Substitutions in a nanobody designed against ribosomal protein L30e

The target is 50S ribosomal protein L30e from the TACK group of archaea.

Target sequence: MEDEVRLAYSSGKVIIGYRKAVKYLKTGKEKPKAIVIAENMPSHMRDMILYLAKMSNVPVIKYPGKSIDLGRAVRKPFFVSTIVIIDPGESRILELAEQKEGS

Starting nanobody, numbered sequentially along the chain: QVQLQESGGGLVQAGGSLRLSCAGSGRTSLISVMAWFRQAPGKEREFVSSIVIRYGDTVYRDSVKGRFTIARDNAANAVYLQMNSLKPEDTAVYYCAAFISRSNTVYWGQGTQVTVSS

This is the structural model for those sequences.
């Protein structure tokens, strides 16, 4: 998972951060391909993101790691709870999300 | 399993105020987020405001921020939308929505008409 998120960051187009993700999703203008969330995302933030994603019909990918791990995946020196995938580029991240939907 | 009923809509002059209410019944303890949407004739339904029921975190559409306030009354299983400084552009049917994160399910109310005359 880490390598596919990093590849999406390096080869595609992503939005990093909860506040930016909320801003992007509440407009509904350009539909992202997916939203990645960290395991330890605070429940109030998670519920808001899950809600906005549902209303925009955007799949949510649960990253198997904490916000420090997700920050490392996108080469940021800060905790990252939320990443919006606009263009996965060469990444197969969306294929991994489809494998998880069966749970 | 959840029913929502909006009230408080009506006709008001520009610059005026209205307070919308949304009362929930049924399995309301499962609701994680409640929200207001609106739809003007010939337009798509658009987001207005939302609140995380347990924690009170709020989000607003930029065009209503500072004018509208969403508030919860958890004892009454209700949310309110205080709309101040109303503009003709705010004219729409306002819908209440409830989101249950556990089941990824949204429930909608029937809507209440808000009309702002110039």
């Amino acid at each position: 998972m880490e390598d596919e998120v990093r590849l999406a960051y390096s080869s595609g187009k992503v939005i990093i951060g909860y506040r930016k993700a909320v801003k992007y999703l509440k407009t509904g203008k350009e539909k992202p391909k997916a939203i990645v969330i960290a395991e330890n995302m605070p429940s109030h933030m998670r519920d808001m993101i899950l809600y906005l994603a549902k209303m925009s019909n955007v799949p949510v990918i649960k990253y198997p790691g904490k916000s420090i791990d997700l920050g490392r995946a996108v080469r940021k020196p800060f905790f990252v709870s939320t990443i919006v995938i606009i263009d996965p580029g060469e990444s197969r991240i969306l294929e991994l999300a489809e494998q998880k939907e069966g749970s | 399993q959840v029913q929502l009923q909006e009230s408080g809509g009506g006709l008001v002059q520009a610059g005026g105020s209205l307070r919308l209410s949304c009362a929930g019944s049924g399995r309301t303890s499962l609701i994680s987020v409640m929200a207001w949407f609106r739809q003007a004739p010939g337009k798509e339904r658009e987001f207005v405001s939302s609140i995380v029921i347990r924690y009170g975190d709020t989000v607003y559409r930029d065009s209503v921020k500072g004018r509208f306030t969403i508030a919860r009354d958890n004892a009454a299983n209700a949310v309110y939308l205080q709309m101040n400084s109303l503009k003709p552009e705010d004219t729409a049917v306002y819908y209440c929505a409830a989101f249950i994160s556990r089941s990824n399910t949204v429930y909608w109310g029937q809507g209440t008409q808000v009309t702002v005359s110039s």

All structures and changes in binding described here are computed by a model that evaluates predicted interfaces, and none is measured.

The first variant, Y55F+F99L, removes a hydroxyl in the binder's CDR2 and an aromatic ring in CDR3. The starting design has no reliably modelled position on the target, so neither old residue has known contacts. The variant is a poorer predicted binder. Its position is also uncertain, leaving no contacts to explain the result, and the starting design remains the current lead.

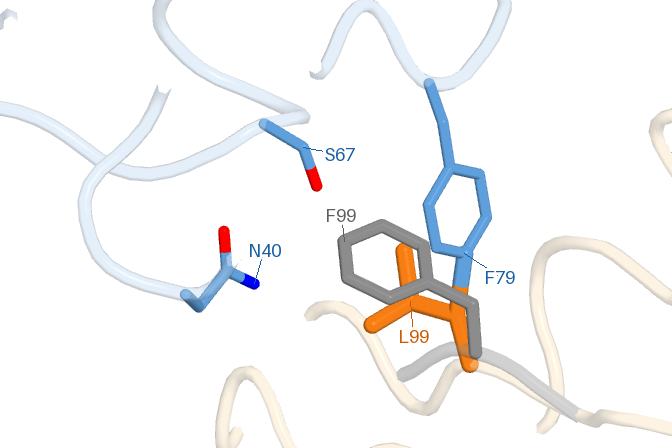
F99L near target Asn40, Ser67 and Phe79, with the old binder laid onto the new pose; in all close-ups the old side chain is gray, the new one orange and target residues blue. Dashes in these pictures mark polar contacts in a single prediction; the text counts only contacts that most of the models share.

A35W+F99E puts a bulky ring in CDR1 and a negative charge in CDR3, again at positions without established contacts. The pair is predicted to weaken binding and is dropped. The model still cannot place the binder reliably, so the cause is unclear.

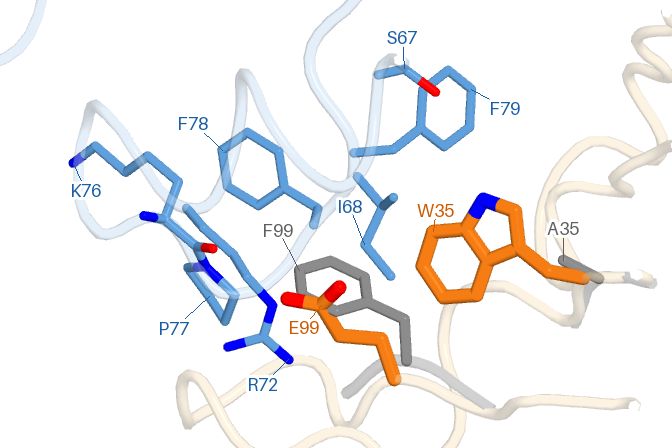
A35W+F99E with target Ser67, Ile68, Arg72 and Lys76 to Phe79, with the old binder laid onto the new pose.

V52Y enlarges a CDR2 valine whose partners are likewise unknown. By the model, this variant is less likely to bind. It yields no dependable contacts to interpret and is set aside.

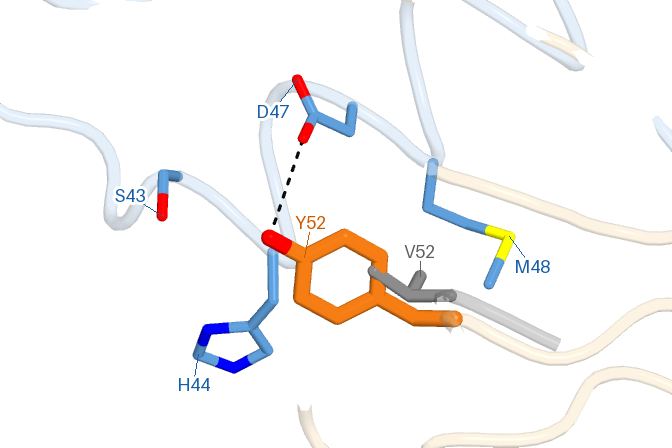
V52Y with target Ser43, His44, Asp47 and Met48.

S101R+N104F replaces two small polar residues in CDR3, neither with assigned contacts. The variant is a better predicted binder and becomes the current lead. It now has a well-defined position on a helical face of the target. Binder Arg101 forms a salt bridge with target Asp47 and lies against Leu50 and Arg46, despite sharing the latter's positive charge. Binder Phe104 rests on target Leu50 and Lys54, and its backbone hydrogen-bonds to Lys54. Charge pairing and added nonpolar contact plausibly anchor the loop, although this variant cannot divide the credit between the substitutions.

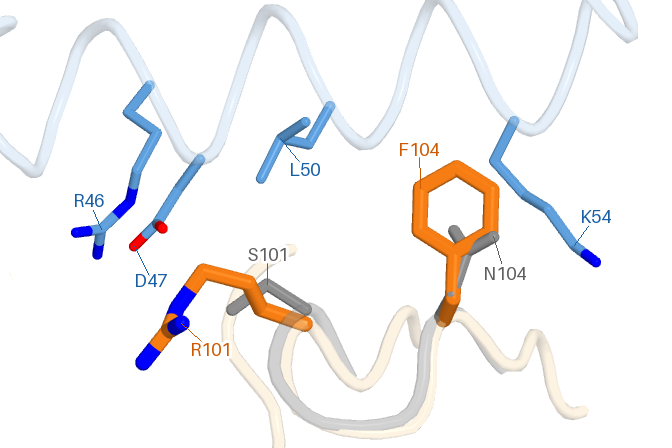
S101R+N104F with target Arg46, Asp47, Leu50 and Lys54.

V59M lengthens a CDR2 side chain that, in the new lead, touches target Val22, Lys26 and Met48. The model predicts much weaker binding, and Val59 stays. The variant loses its defined position on the target, possibly because methionine is too long for a space that compact valine fills.

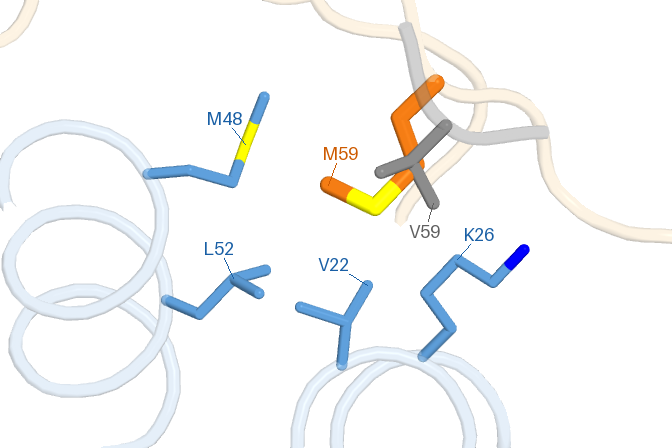
V59M with target Val22, Lys26, Met48 and Leu52.

V52Y is next made in the current lead, where binder Val52 sits against target Met48. It is predicted to diminish binding sharply and is not kept. The complex can no longer be modelled reliably, and a likely reason is that the large ring crowds the target helix.

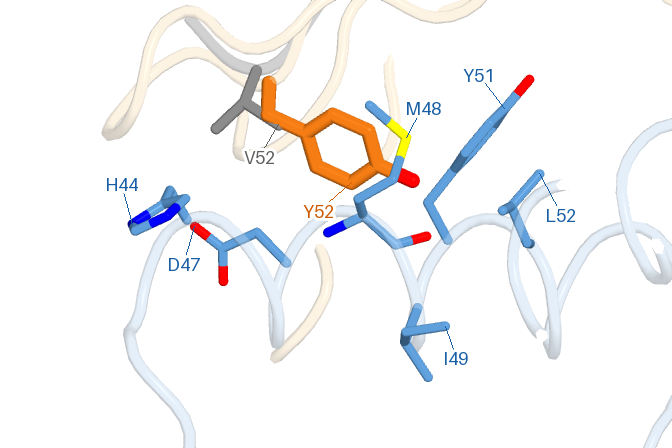
V52Y with target His44, Asp47, Met48, Ile49, Tyr51 and Leu52, with the variant laid onto the earlier design's pose.

A35G removes the CDR1 methyl group that contacts target Tyr51. This variant is a far better predicted binder and takes over as the current lead. Gly35 only grazes Tyr51, but the surrounding contacts shift: binder Phe47 reaches target Leu52, and binder Ser50 reaches target Met48. Meanwhile, binder Phe37 leaves Tyr51 and binder Val59 leaves target Lys26. Removing the methyl probably makes room for the tyrosine ring and lets the two surfaces settle into a better fit.

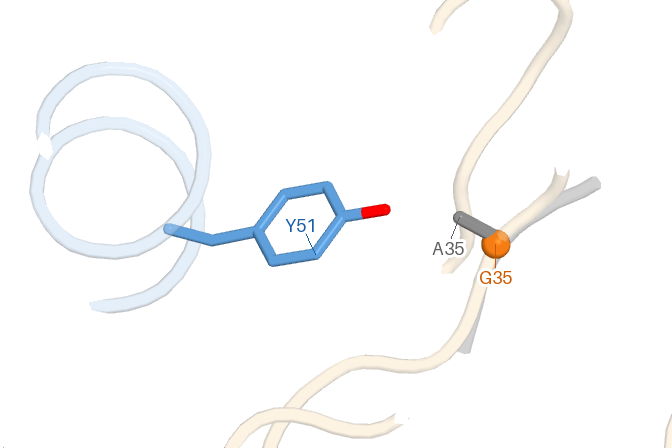
A35G with target Tyr51.

F99E introduces an acid in CDR3, where binder Phe99 lies against target Leu50, Tyr51 and the Lys54 side chain. By the model, the variant is far less likely to bind, so it is discarded. No reliable placement survives. Although glutamate could in principle pair with Lys54, it probably cannot replace a ring on this largely nonpolar patch, and it may be repelled by nearby target Asp47.

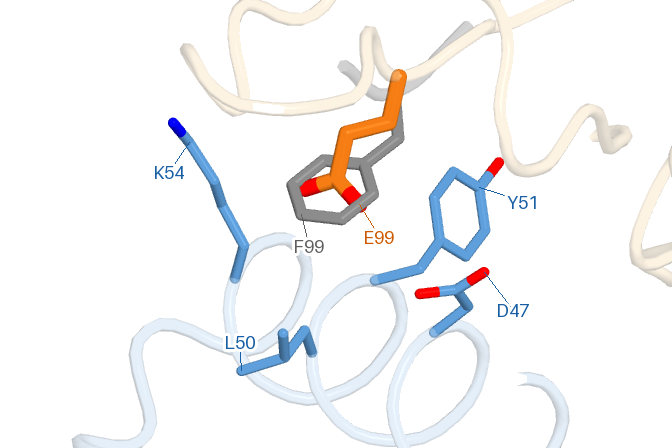
F99E with target Asp47, Leu50, Tyr51 and Lys54.

V59M is then made in the Gly35 lead, in which binder Val59 contacts target Val22 and Met48. Predicted binding weakens greatly, and the lead is unchanged. This time the complex is well defined: Met59 keeps both partners and adds target Lys26, while binder Phe37 returns to target Tyr51. These are the contacts that disappeared with A35G, suggesting that the longer side chain undoes part of that adjustment.

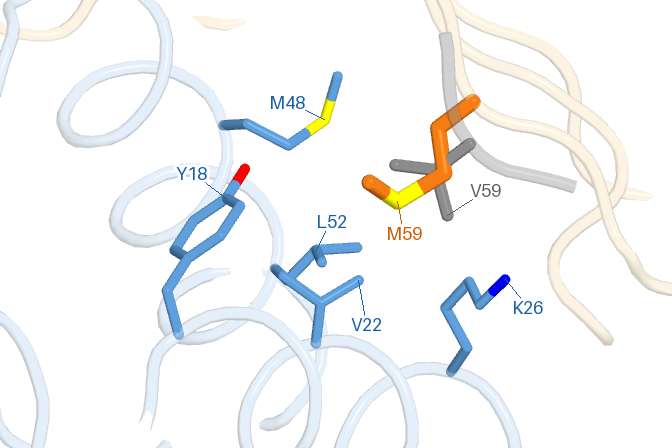
V59M with target Tyr18, Val22, Lys26, Met48 and Leu52.

F99W+F104Y enlarges both CDR3 phenylalanines. Both old rings touch target Leu50 and Lys54, with Phe99 also meeting Tyr51 and Phe104 making its backbone hydrogen bond. The result is a poorer predicted binder, which is not carried forward. Trp99 keeps Leu50 and Tyr51 but trades Lys54 for Asp47. Tyr104 retains its interactions with Lys54 but loses Leu50, and binder Ser50 separates from target Met48. The larger rings may fit the helix less closely, though neither can be blamed individually.

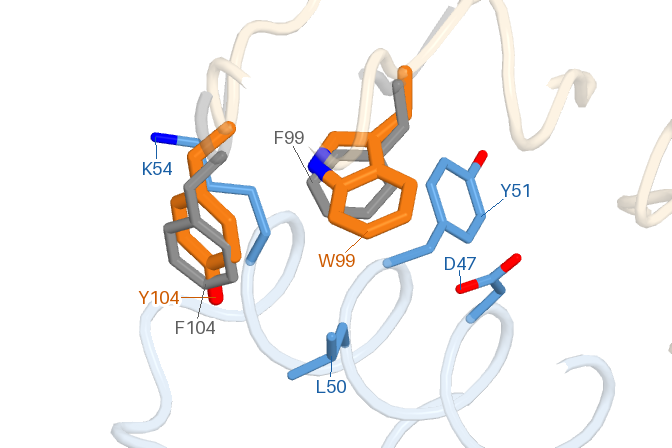
F99W+F104Y with target Asp47, Leu50, Tyr51 and Lys54.

R101M removes the charge from the CDR3 residue that pairs with target Asp47 and lies along Arg46 and Leu50. The substitution is predicted to diminish binding, and Arg101 is retained. Methionine still touches Asp47 and Leu50 but forms no salt bridge and leaves Arg46. The charge pair therefore appears to be worth more than any repulsion from Arg46.

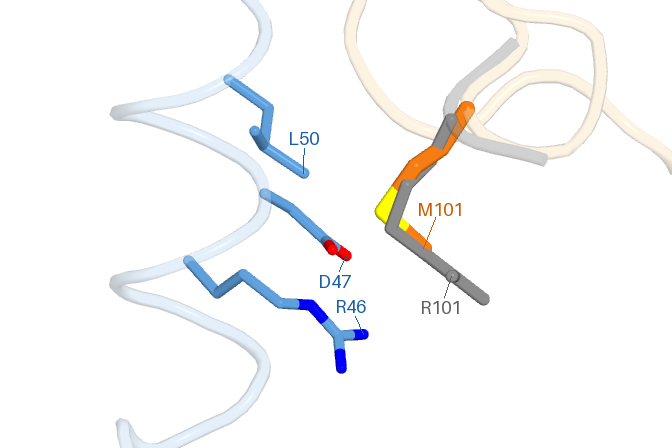
R101M with target Arg46, Asp47 and Leu50.

F104L puts a smaller aliphatic side chain in place of the CDR3 ring that contacts target Leu50 and Lys54. Predicted binding is essentially unchanged, and the current lead keeps Phe104. Leucine loses the ring's contacts but preserves the backbone hydrogen bond to Lys54. The ring thus seems dispensable, with the backbone perhaps mattering more here.

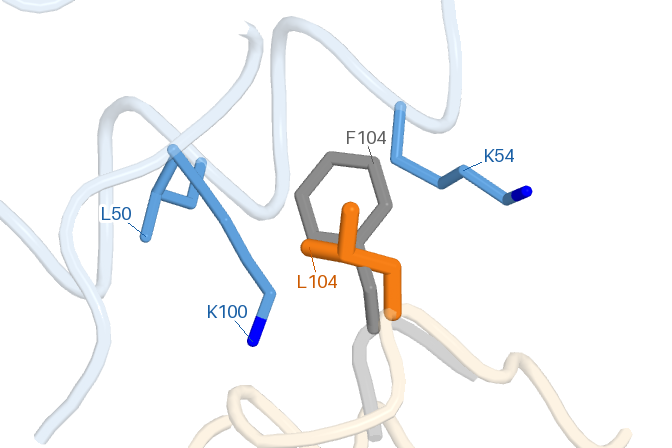
F104L with target Leu50, Lys54 and Lys100.

D57N converts a CDR2 carboxylate beside target His44 into an amide. It is predicted to strengthen binding, and the variant becomes the current lead. Asn57 keeps the contact and adds a hydrogen bond to the His44 backbone, while binder Val52 gains contact with target Asp47. The likely advantage is that asparagine, at almost the same size, can donate a hydrogen bond that charged aspartate cannot. Removing a negative charge from the neighborhood of Asp47 may also help.

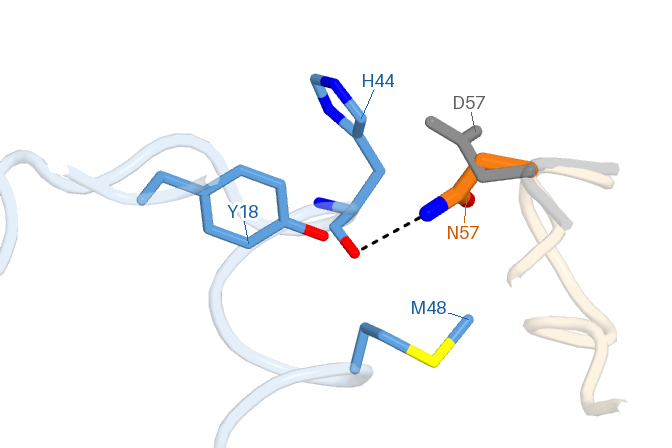
D57N with target Tyr18, His44 and Met48.

Y55N+R101S shortens CDR2 Tyr55, which covers target Ser43 and His44, and restores the original serine in place of the arginine paired with target Asp47. The model rates this variant less likely to bind, and the lead stands. Asn55 touches only His44, and Ser101 hydrogen-bonds to Asp47 but reaches neither Arg46 nor Leu50. Binder Asn57 loses its hold on His44, and binder Val52 moves from Asp47 to His44. New contacts from binder Ser32 to target Asp47 and from binder Phe37 to target Tyr51 apparently do not compensate. Loss of the salt bridge probably contributes, as with R101M, but the share due to Y55N is unknown.

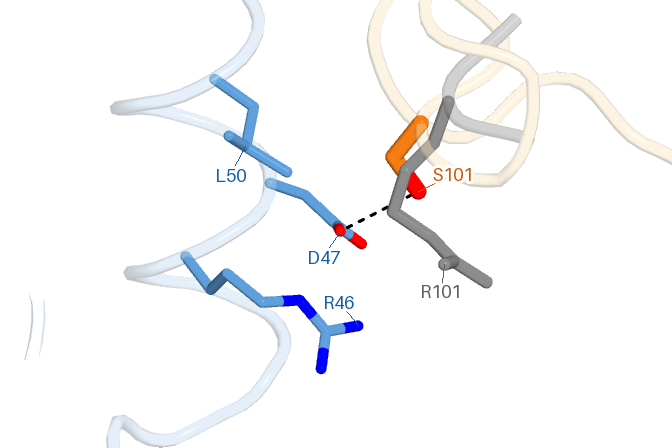
R101S with target Arg46, Asp47 and Leu50.

N57L+F99Y replaces the CDR2 amide bonded to target His44 and adds a hydroxyl to the CDR3 ring lying on target Leu50, Tyr51 and Lys54. A much poorer predicted binder results, and neither substitution is kept. Leu57 touches target His44 and Met48, but its side chain cannot hydrogen-bond. Tyr99 keeps the same partners, while binder Phe104 loses its side-chain contacts. Since F104L tolerated a similar loss, the missing hydrogen bond or a poorly accommodated hydroxyl seems the likelier cause.

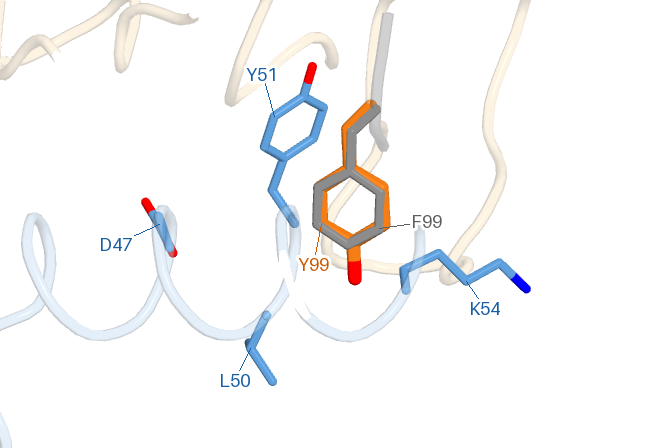
F99Y with target Asp47, Leu50, Tyr51 and Lys54.

I51D places a charge at a CDR2 position that has only marginal contact with target Met48. It is predicted to weaken binding, so Ile51 stays. Asp51 is just as peripheral, although binder Ser50 and Asn57 gain hydrogen bonds to target Tyr51 and Tyr18, respectively, and binder Val52 reaches target His44. These contacts do not explain the decline. Isoleucine here usually points into the nanobody core, where a charge could disturb the support for CDR2.

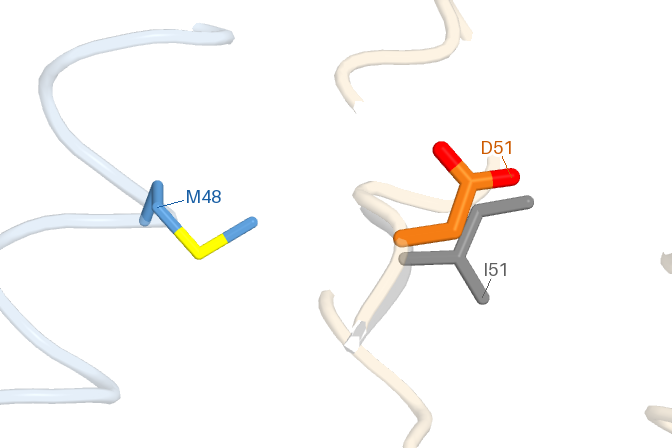
I51D with target Met48.

Y55I+V59L changes two CDR2 residues: Tyr55, which contacts target Ser43 and His44, and Val59, which contacts target Val22 and Met48. The variant is far less likely to bind, by the model, and is dropped. Ile55 keeps only His44, while Leu59 extends its contacts to target Lys26 and Leu52. Binder Val52 shifts from target Asp47 and Met48 to His44, and Asn57 loses its hydrogen bond. As with V59M, extra bulk at position 59 may displace the binder, although Y55I could also contribute.

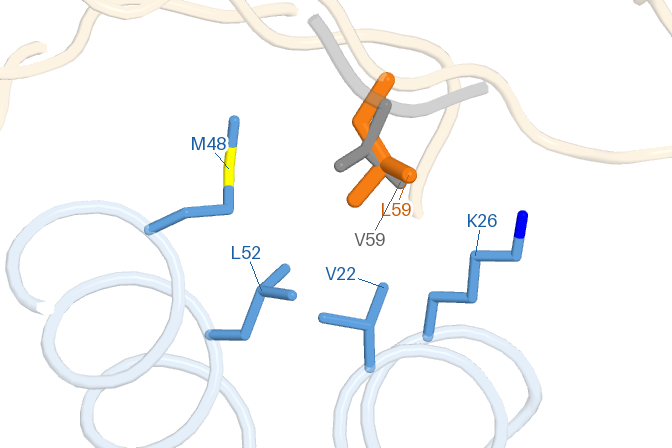
V59L with target Val22, Lys26, Met48 and Leu52.

The best design overall carries A35G+D57N+S101R+N104F. It is a far better predicted binder than the starting nanobody, and its interface is modelled with confidence.

Final sequence: QVQLQESGGGLVQAGGSLRLSCAGSGRTSLISVMGWFRQAPGKEREFVSSIVIRYGNTVYRDSVKGRFTIARDNAANAVYLQMNSLKPEDTAVYYCAAFIRRSFTVYWGQGTQVTVSS

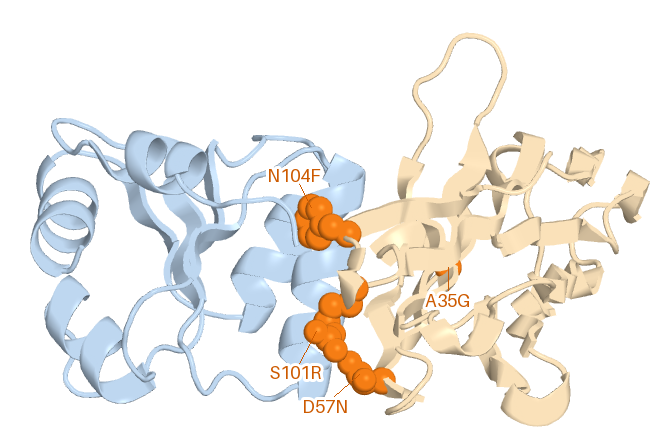
The whole final complex, with the target in pale blue, the binder in pale orange and the side chains that differ from the start as orange spheres.

The predictions favor a binder that fits closely along the target helix from Ser43 to Met55 and also reaches Val22 and Lys26. In CDR3, they favor phenylalanine at position 99 over target Leu50, Tyr51 and Lys54, and arginine at 101 to pair with Asp47. Position 104 supplies a backbone hydrogen bond to Lys54 and accepts either phenylalanine or leucine. In CDR1, glycine at 35 appears to leave room for target Tyr51. In CDR2, the model prefers compact valines at 52 and 59 beside target Met48, and asparagine at 57 to bond with the His44 backbone. Binder Tyr55 covers target Ser43 and His44, though it was never changed alone.

The framework completes the modelled interface through residues that were not varied. Binder Phe37 and Trp108 meet target Met55, binder Phe47 meets target Lys26 and Leu52, and the backbone of binder Tyr60 and the carboxylate of Asp62 both engage Lys26.

The predictions argue against larger side chains at binder positions 52 and 59, acids at 51 and 99, and loss of the positive charge at 101. Larger rings at 99 and leucine at 57 also appear only in poorer predicted binders, though always alongside another substitution. On this surface, the model favors close fit and well-placed polar partners over added bulk, even when that bulk touches more of the target.